# Nanobody variants against a three-helix bundle protein

The target is a three-helix bundle dimerization domain-containing protein from the Terrabacteria group.

Target sequence: MTAESTASNHVLMPSSDEIRRLEELPDRLAQRFPAISTWTITTIVHEVHHGFDGRPVREFVPLLVERVAARQLVSAVR

Starting nanobody, numbered sequentially rather than by an antibody scheme: EVQLVESGGGVVQPGGSLRLSCAASGFTISRNIMYWYRQAAGIERELIASILRDGSASYVKSVKGRFTISRDNSENTMYLQMNSLRAEDTGLYYCAKGALVPLGSDPYDFELTMYWGQGTLVTVSS

The two are predicted to dock like this:
Amino acid sequence: MTAESTASNHVLMPSSDEIRRLEELPDRLAQRFPAISTWTITTIVHEVHHGFDGRPVREFVPLLVERVAARQLVSAVR
Amino acid sequence: EVQLVESGGGVVQPGGSLRLSCAASGFTISRNIMYWYRQAAGIERELIASILRDGSASYVKSVKGRFTISRDNSENTMYLQMNSLRAEDTGLYYCAKGALVPLGSDPYDFELTMYWGQGTLVTVSS
Repeated sequence: MTAESTASNHVLMPSSDEIRRLEELPDRLAQRFPAISTWTITTIVHEVHHGFDGRPVREFVPLLVERVAARQLVSAVR
Repeated sequence: EVQLVESGGGVVQPGGSLRLSCAASGFTISRNIMYWYRQAAGIERELIASILRDGSASYVKSVKGRFTISRDNSENTMYLQMNSLRAEDTGLYYCAKGALVPLGSDPYDFELTMYWGQGTLVTVSS
């Protein structure tokens, strides 16, 4: 066997649609929260998204991430 | 029980260096996204650096190139190497971790909870 046979590297990953929708969140949230840096917003989105790792039903994950992140950002502005 | 203890703060001249430490207990730092924040007098805490579970690091623009976040997983300790320090870097430095906790009435809704250390003071002055 001469090739690196890493069949496990095709393990289930978030869909490209999920990733795309999550990549759009920081800019959208930055428009709602202009006093908070995009760096901070992106960090919060990433942390919240990580909390959904391993959940089998992925269809609403971007919406749930946005809800939770926005709640945190409202608290940070106050 | 989650605990974070910062150390390594002190007084340095502009252009100097300091290395901060964050000793963690009650959880494994390599399984968490870890953060450094700082707080200058009269303003809110500012996120300045993060290290992801895979070890990749990210920085706010004002410290990028001068500060380096790292960790020693065998000691369960995170570090912040601060070089080329400036007066505006003066403040109380905190390490932190987040945890996503469910809201009690909705199993699909969460809030982000942050755990903080006590902070370590960095003063950059001539």

All structures and binding outcomes described here are computed predictions, and none has been measured.

## The CDR3 loop and position 50

Mutant 1 combines D109H and E111G, removing two acidic side chains from CDR3 of the starting nanobody. That sequence is the initial template, and it has no reliable pose from which to read contacts. The mutant ranks lower and is set aside. Its placement is also uncertain, leaving the loss unexplained.

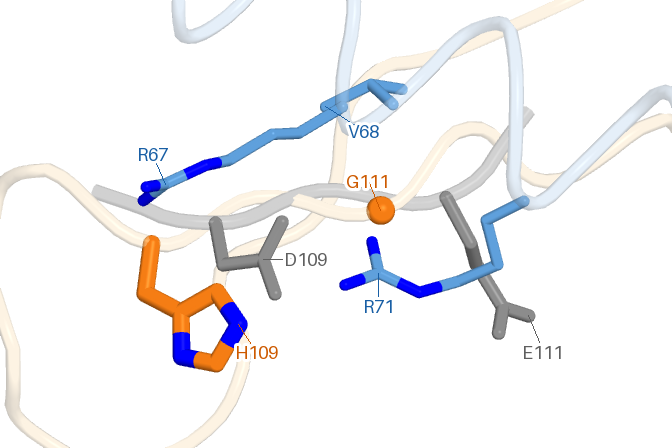
D109H and E111G with target Arg67, Val68 and Arg71; in close-ups, old side chains are gray, new ones orange and target residues blue. Throughout, dashed lines are the polar contacts of just the one model drawn; a bond that most other predictions lack is treated as absent in the text.

Mutant 2 carries L112Y, replacing a CDR3 leucine of unknown contacts with a larger, hydroxyl-bearing ring. The result is a predicted loss. Neither version docks convincingly, so no particular interaction can be blamed.

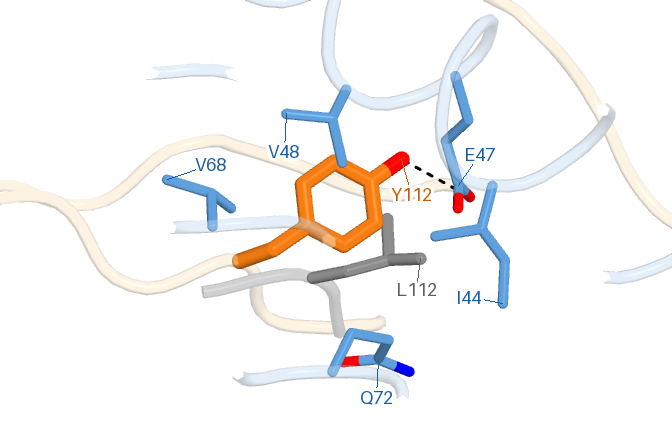
L112Y with target Ile44, Glu47, Val48, Val68 and Gln72.

Mutant 3 pairs D109G with L112Q, removing a charge and making a hydrophobic position polar, again without known partners. By the model, it is less likely to bind. Its pose remains unresolved, and the starting sequence stays the template.

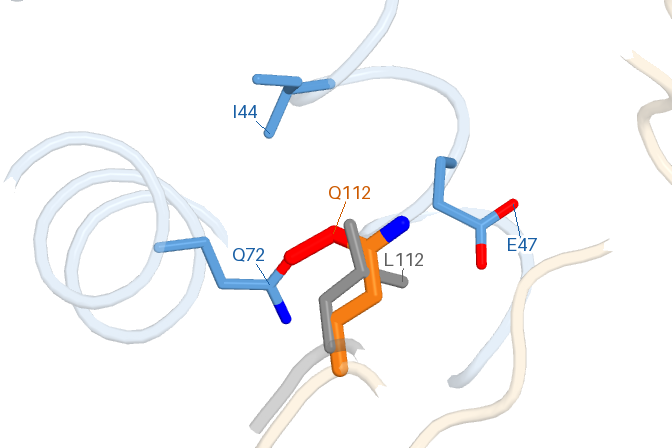
L112Q with target Ile44, Glu47 and Gln72.

Mutant 4 introduces S50F in CDR2 and F110V in CDR3, where neither original residue has assignable contacts. It ranks higher and becomes the template. A defined pose now emerges: binder Phe50 rests against target Trp39 and Thr43, while binder Val110 meets target Phe52 and makes a backbone hydrogen bond to target Arg71. The added ring could supply useful packing, or the smaller valine could let CDR3 settle; this mutant alone cannot separate the two.

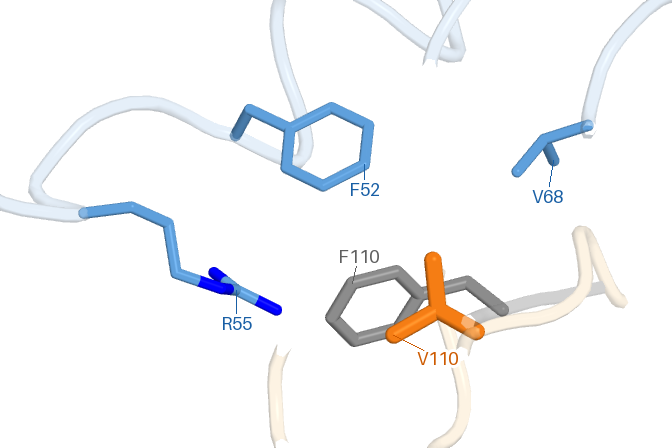
F110V with target Phe52, Arg55 and Val68.

## CDR3 against the target helices and their connecting loop

Mutant 5 contains L103Y and Y108F. Binder Leu103 only grazes target Arg71, whereas binder Tyr108 lies against target Phe52, Arg55, Val57 and Leu64 and hydrogen-bonds to the Val57 backbone. The pair ranks lower, and the pose becomes uncertain. Phenylalanine lacks the hydroxyl needed for that bond, a plausible cost, although the added bulk at position 103 may also matter.

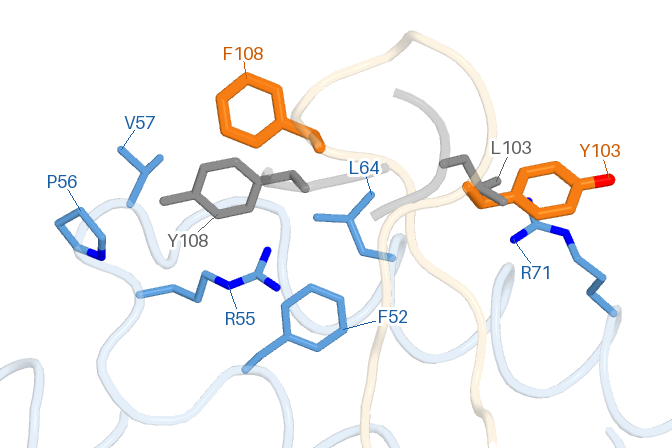
Y108F and L103Y with target Phe52, Arg55, Pro56, Val57, Leu64 and Arg71.

Mutant 6, A99S, adds a hydroxyl to a CDR3 alanine in marginal contact with target Glu47. A predicted loss follows, with no dependable pose. So slight a contact does not explain the result, though serine might alter the shape the loop prefers.

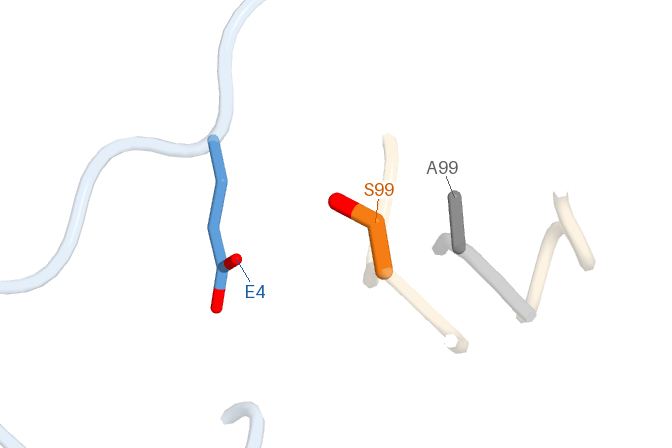
A99S with target Glu4.

Mutant 7 places two acids in CDR3 through Y108E and L112D. Binder Tyr108 occupies the patch around target Phe52 and Val57, and binder Leu112 leans on target Glu47, Val48 and Gln72. The mutant ranks far lower and cannot be placed reliably. Both changes put charge where largely nonpolar side chains were packed, and the aspartate may also be repelled by target Glu47.

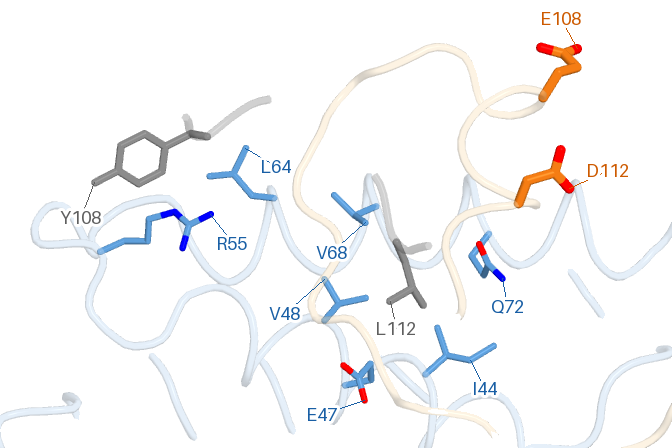
Y108E and L112D laid onto the template pose, with target Ile44, Glu47, Val48, Arg55, Leu64, Val68 and Gln72.

Mutant 8 combines F50T with L112D, removing the binder ring beside target Trp39 and Thr43 and the leucine beside target Val48. The predicted loss is large, and no clear pose remains. The aspartate shared with mutant 7 is a reasonable suspect, since burying a carboxylate is costly, but neither mutant isolates it.

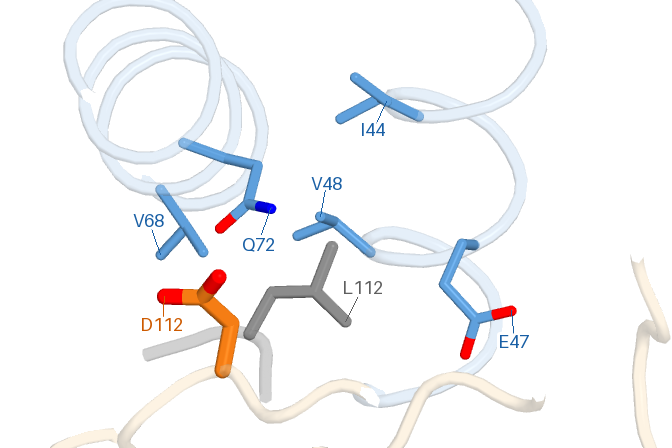
L112D laid onto the template pose, with target Ile44, Glu47, Val48, Val68 and Gln72.

Mutant 9 carries only L100N, at a CDR3 leucine that covers target Val48, Gly51 and Phe52. The model finds it much less likely to bind and gives it no settled position. A glycine in a helix leaves a shallow hollow, which leucine can fill while touching the hydrophobic neighbors. Asparagine is similar in size, but its amide probably sheds water there without finding compensating partners.

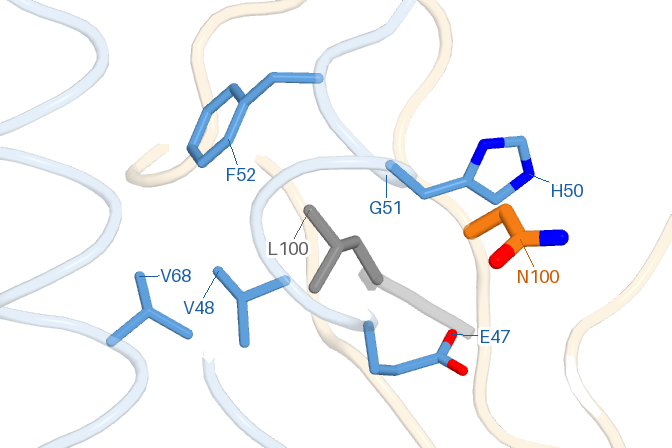
L100N laid onto the template pose, with target Glu47, Val48, His50, Gly51, Phe52 and Val68.

Mutant 10 introduces G98R and L112R. Binder Gly98 just reaches target Glu47, which binder Leu112 contacts along with target Val48 and Gln72. This mutant falls far below the template and loses the defined pose. Any attraction to the glutamate is apparently outweighed, perhaps by the difficulty of fitting long, charged side chains into the interface.

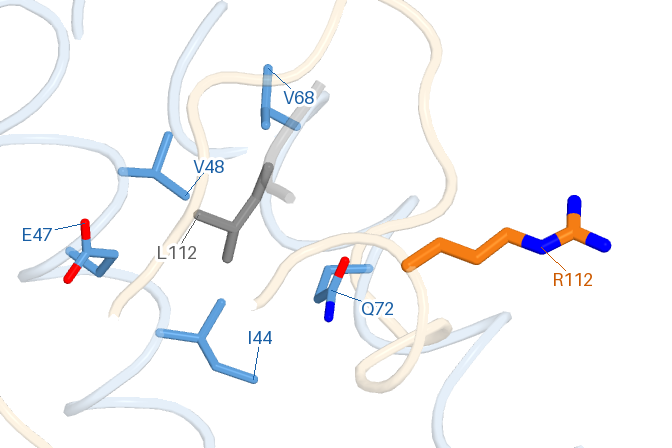
L112R laid onto the template pose, with target Ile44, Glu47, Val48, Val68 and Gln72.

In mutant 11, D109L replaces the binder aspartate that forms a salt bridge with target Arg67, and M114S shortens a methionine that brushes target Gln72. Together they bring a large predicted loss. The new contacts are uncertain, but leucine cannot keep the charge pair, which may account for part of the decline.

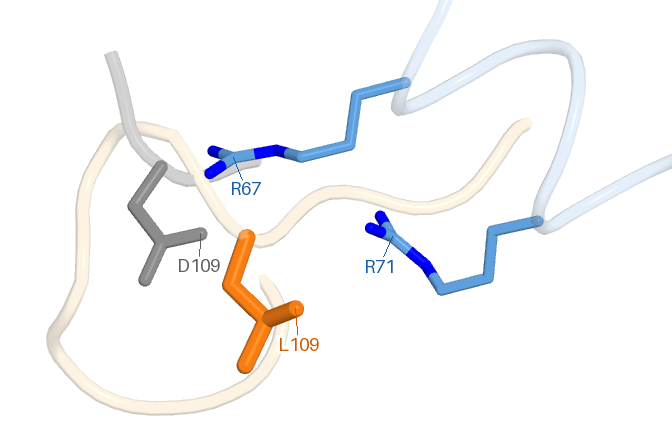
D109L with target Arg67 and Arg71.

Mutant 12 makes the single change G98K at the binder glycine bordering target Glu47. It ranks far lower, with no trustworthy pose. A nearby acid is therefore not enough to make lysine favorable. The loop may need the small size of glycine or its unusual backbone freedom, which would also fit the arginine result in mutant 10.

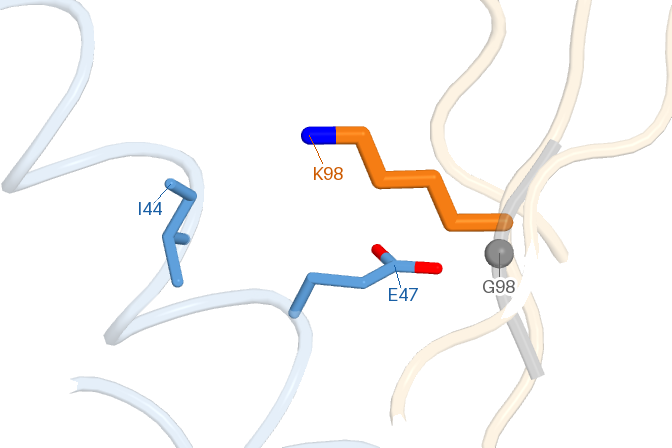
G98K with target Ile44 and Glu47.

## The flanks at target Trp39, Arg67 and Arg71

Mutant 13, Y59F, removes the hydroxyl from a CDR2 tyrosine that lightly touches target Trp39. The ranking is essentially unchanged, and the template is retained. Binder Phe59 keeps the same glancing contact, suggesting that the hydroxyl contributes little. Elsewhere, binder Ile33 gains packing against target His50 without evident benefit.

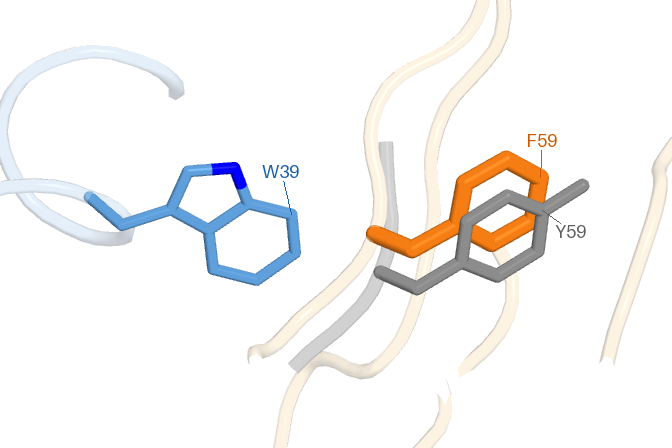
Y59F with target Trp39.

Mutant 14 alters the neighboring position with S58W. Binder Ser58 sits against target Trp39 and hydrogen-bonds to it. By the model, the mutant is far less likely to bind, and its placement is unclear. Tryptophan removes the serine hydroxyl and probably crowds the target's own indole ring.

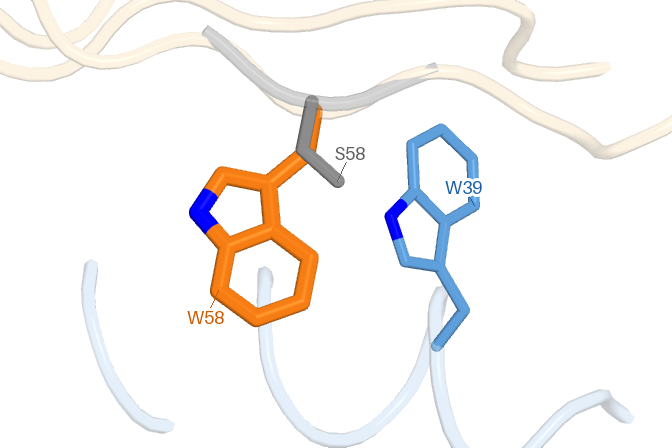
S58W laid onto the template pose, with target Trp39.

Mutant 15 combines D109Y and E111I. Binder Asp109 pairs with target Arg67, while binder Glu111 skims target Val68 and Arg71. The outcome is a large predicted loss with no reliable pose. Removing two acids beside two target arginines plausibly spoils the charge match, although the share of each change is unknown.

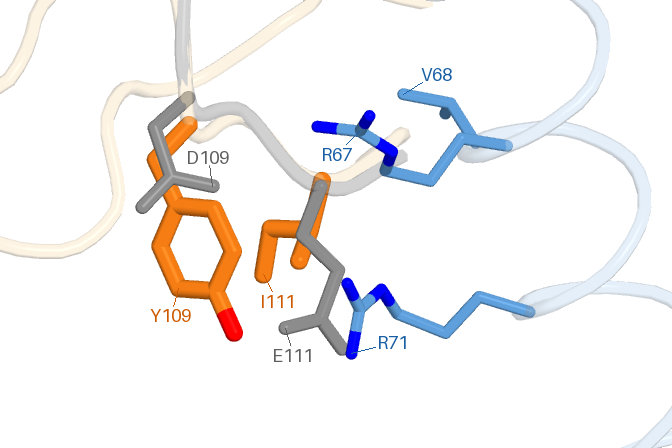
E111I and D109Y with target Arg67, Val68 and Arg71.

Mutant 16, F50S, restores the original serine in place of the binder ring lying on target Trp39 and Thr43. It ranks higher and is carried forward. Binder Ser50 has no consistent target contact, while binder Ile33 now rests on target His50, possibly because removing the ring lets the nanobody shift. The new template differs from the start only by F110V, so that change alone is enough to improve on the starting design.

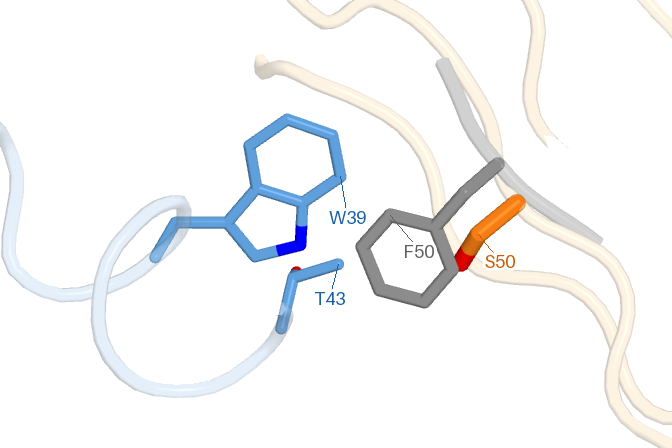
F50S with target Trp39 and Thr43.

Mutant 17 carries E111K and M114A, at binder residues in light contact with the target: Glu111 with Val68 and Arg71, and Met114 with Gln72. It ranks far below the template. Binder Lys111 keeps the same faint contacts, and binder Ala114 makes no steady one. Repulsion between the lysine and target Arg71 is a likely contributor, but loss of the methionine may count as well.

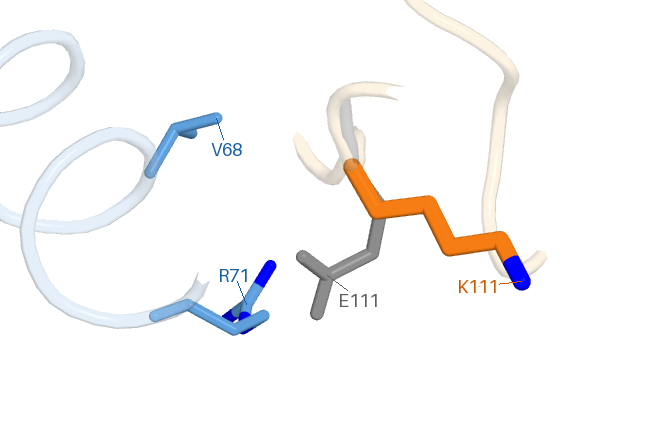
E111K with target Val68 and Arg71.

## The helix face around target His46, Glu47 and His50

Mutant 18 joins L52E in CDR2 with M114W in CDR3. Binder Leu52 has no stable target partner, and binder Met114 only brushes target Gln72. The pair yields a predicted gain and enters the template. Binder Glu52 hydrogen-bonds to target His46, while binder Trp114 lies against target Glu47 and hydrogen-bonds to target Gln72. Both changes add interactions at underused positions, and either may drive the gain. It comes despite the loss of the hydrogen bond between binder Ser58 and target Trp39, which favors crowding as the explanation for S58W.

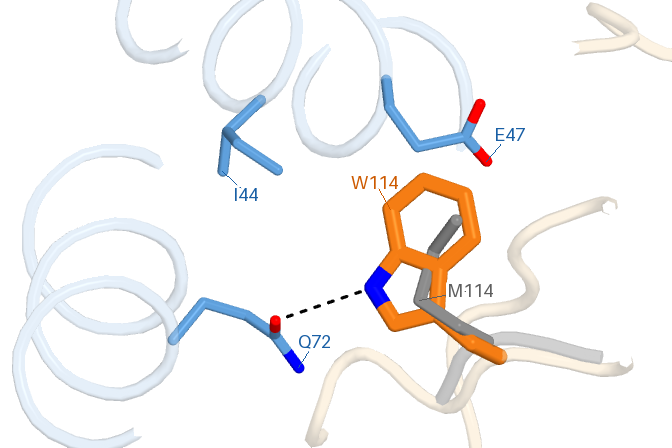
M114W with target Ile44, Glu47 and Gln72.

Mutant 19 introduces I33P in CDR1 and L112F in CDR3. Binder Ile33 contacts target His50, and binder Leu112 contacts target Val48 and Gln72. The model rates it about level with the template, so neither change is kept. Binder Phe112 spreads across target Ile44, Glu47, Val48 and Gln72, and binder Trp114 also reaches Ile44. However, binder Pro33 merely grazes target Glu47, and binder Arg53 loses its salt bridge to target Asp53. Added packing in one place may offset losses in the other.

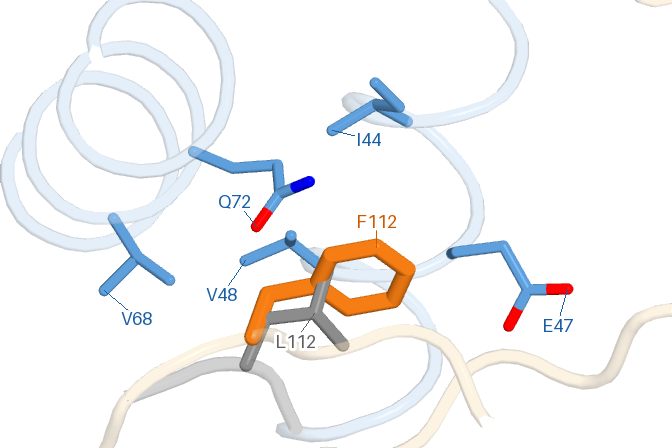
L112F with target Ile44, Glu47, Val48, Val68 and Gln72.

## The interface as a whole

The best design is mutant 18, which carries L52E, F110V and M114W. It ranks far higher than the start, and its interface is predicted with moderate confidence.

Final sequence: EVQLVESGGGVVQPGGSLRLSCAASGFTISRNIMYWYRQAAGIERELIASIERDGSASYVKSVKGRFTISRDNSENTMYLQMNSLRAEDTGLYYCAKGALVPLGSDPYDVELTWYWGQGTLVTVSS

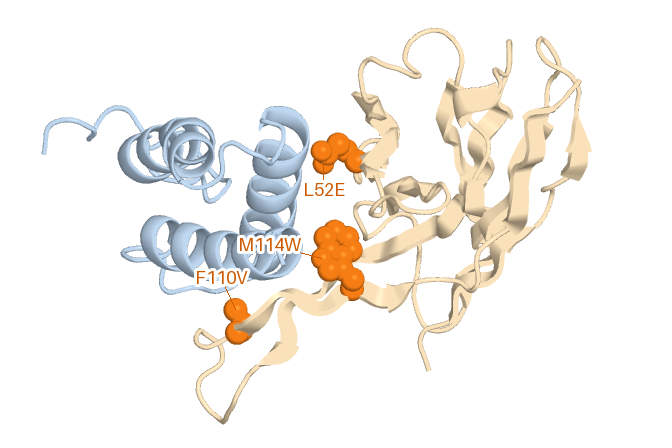
The final complex, with the target pale blue, the binder pale orange and side chains that differ from the start as orange spheres.

The predictions favor a binder whose CDR3 covers the hydrophobic surface around target Val48 and Phe52. Binder Leu100 fits over target Gly51, binder Tyr108 offers both a ring and a hydroxyl to the target loop at Val57, and position 110 does better with compact valine than with phenylalanine. Binder position 112 appears to suit leucine, and possibly phenylalanine, although tyrosine ranks lower in the starting background.

Around this core, the modelled interface relies on polar and aromatic partners. Binder Tyr35 hydrogen-bonds to target Glu47, and binder Arg53 engages target His50 and Asp53. Binder Glu52 and Trp114, favored as a pair, reach target His46 and Gln72, respectively. Further packing comes from binder Ile33 on target His50 and from the binder's framework residues Leu47 and Val60 on target Trp39.

The predictions also favor keeping the binder's small Ser50, Ser58, Gly98 and Ala99. Acids at binder positions 109 and 111, near target Arg67 and Arg71, seem worth retaining, though that evidence comes entirely from paired changes. What the model disfavors is polarity or charge in the hydrophobic core, bulk at the small positions, and loss of negative charge beside those target arginines.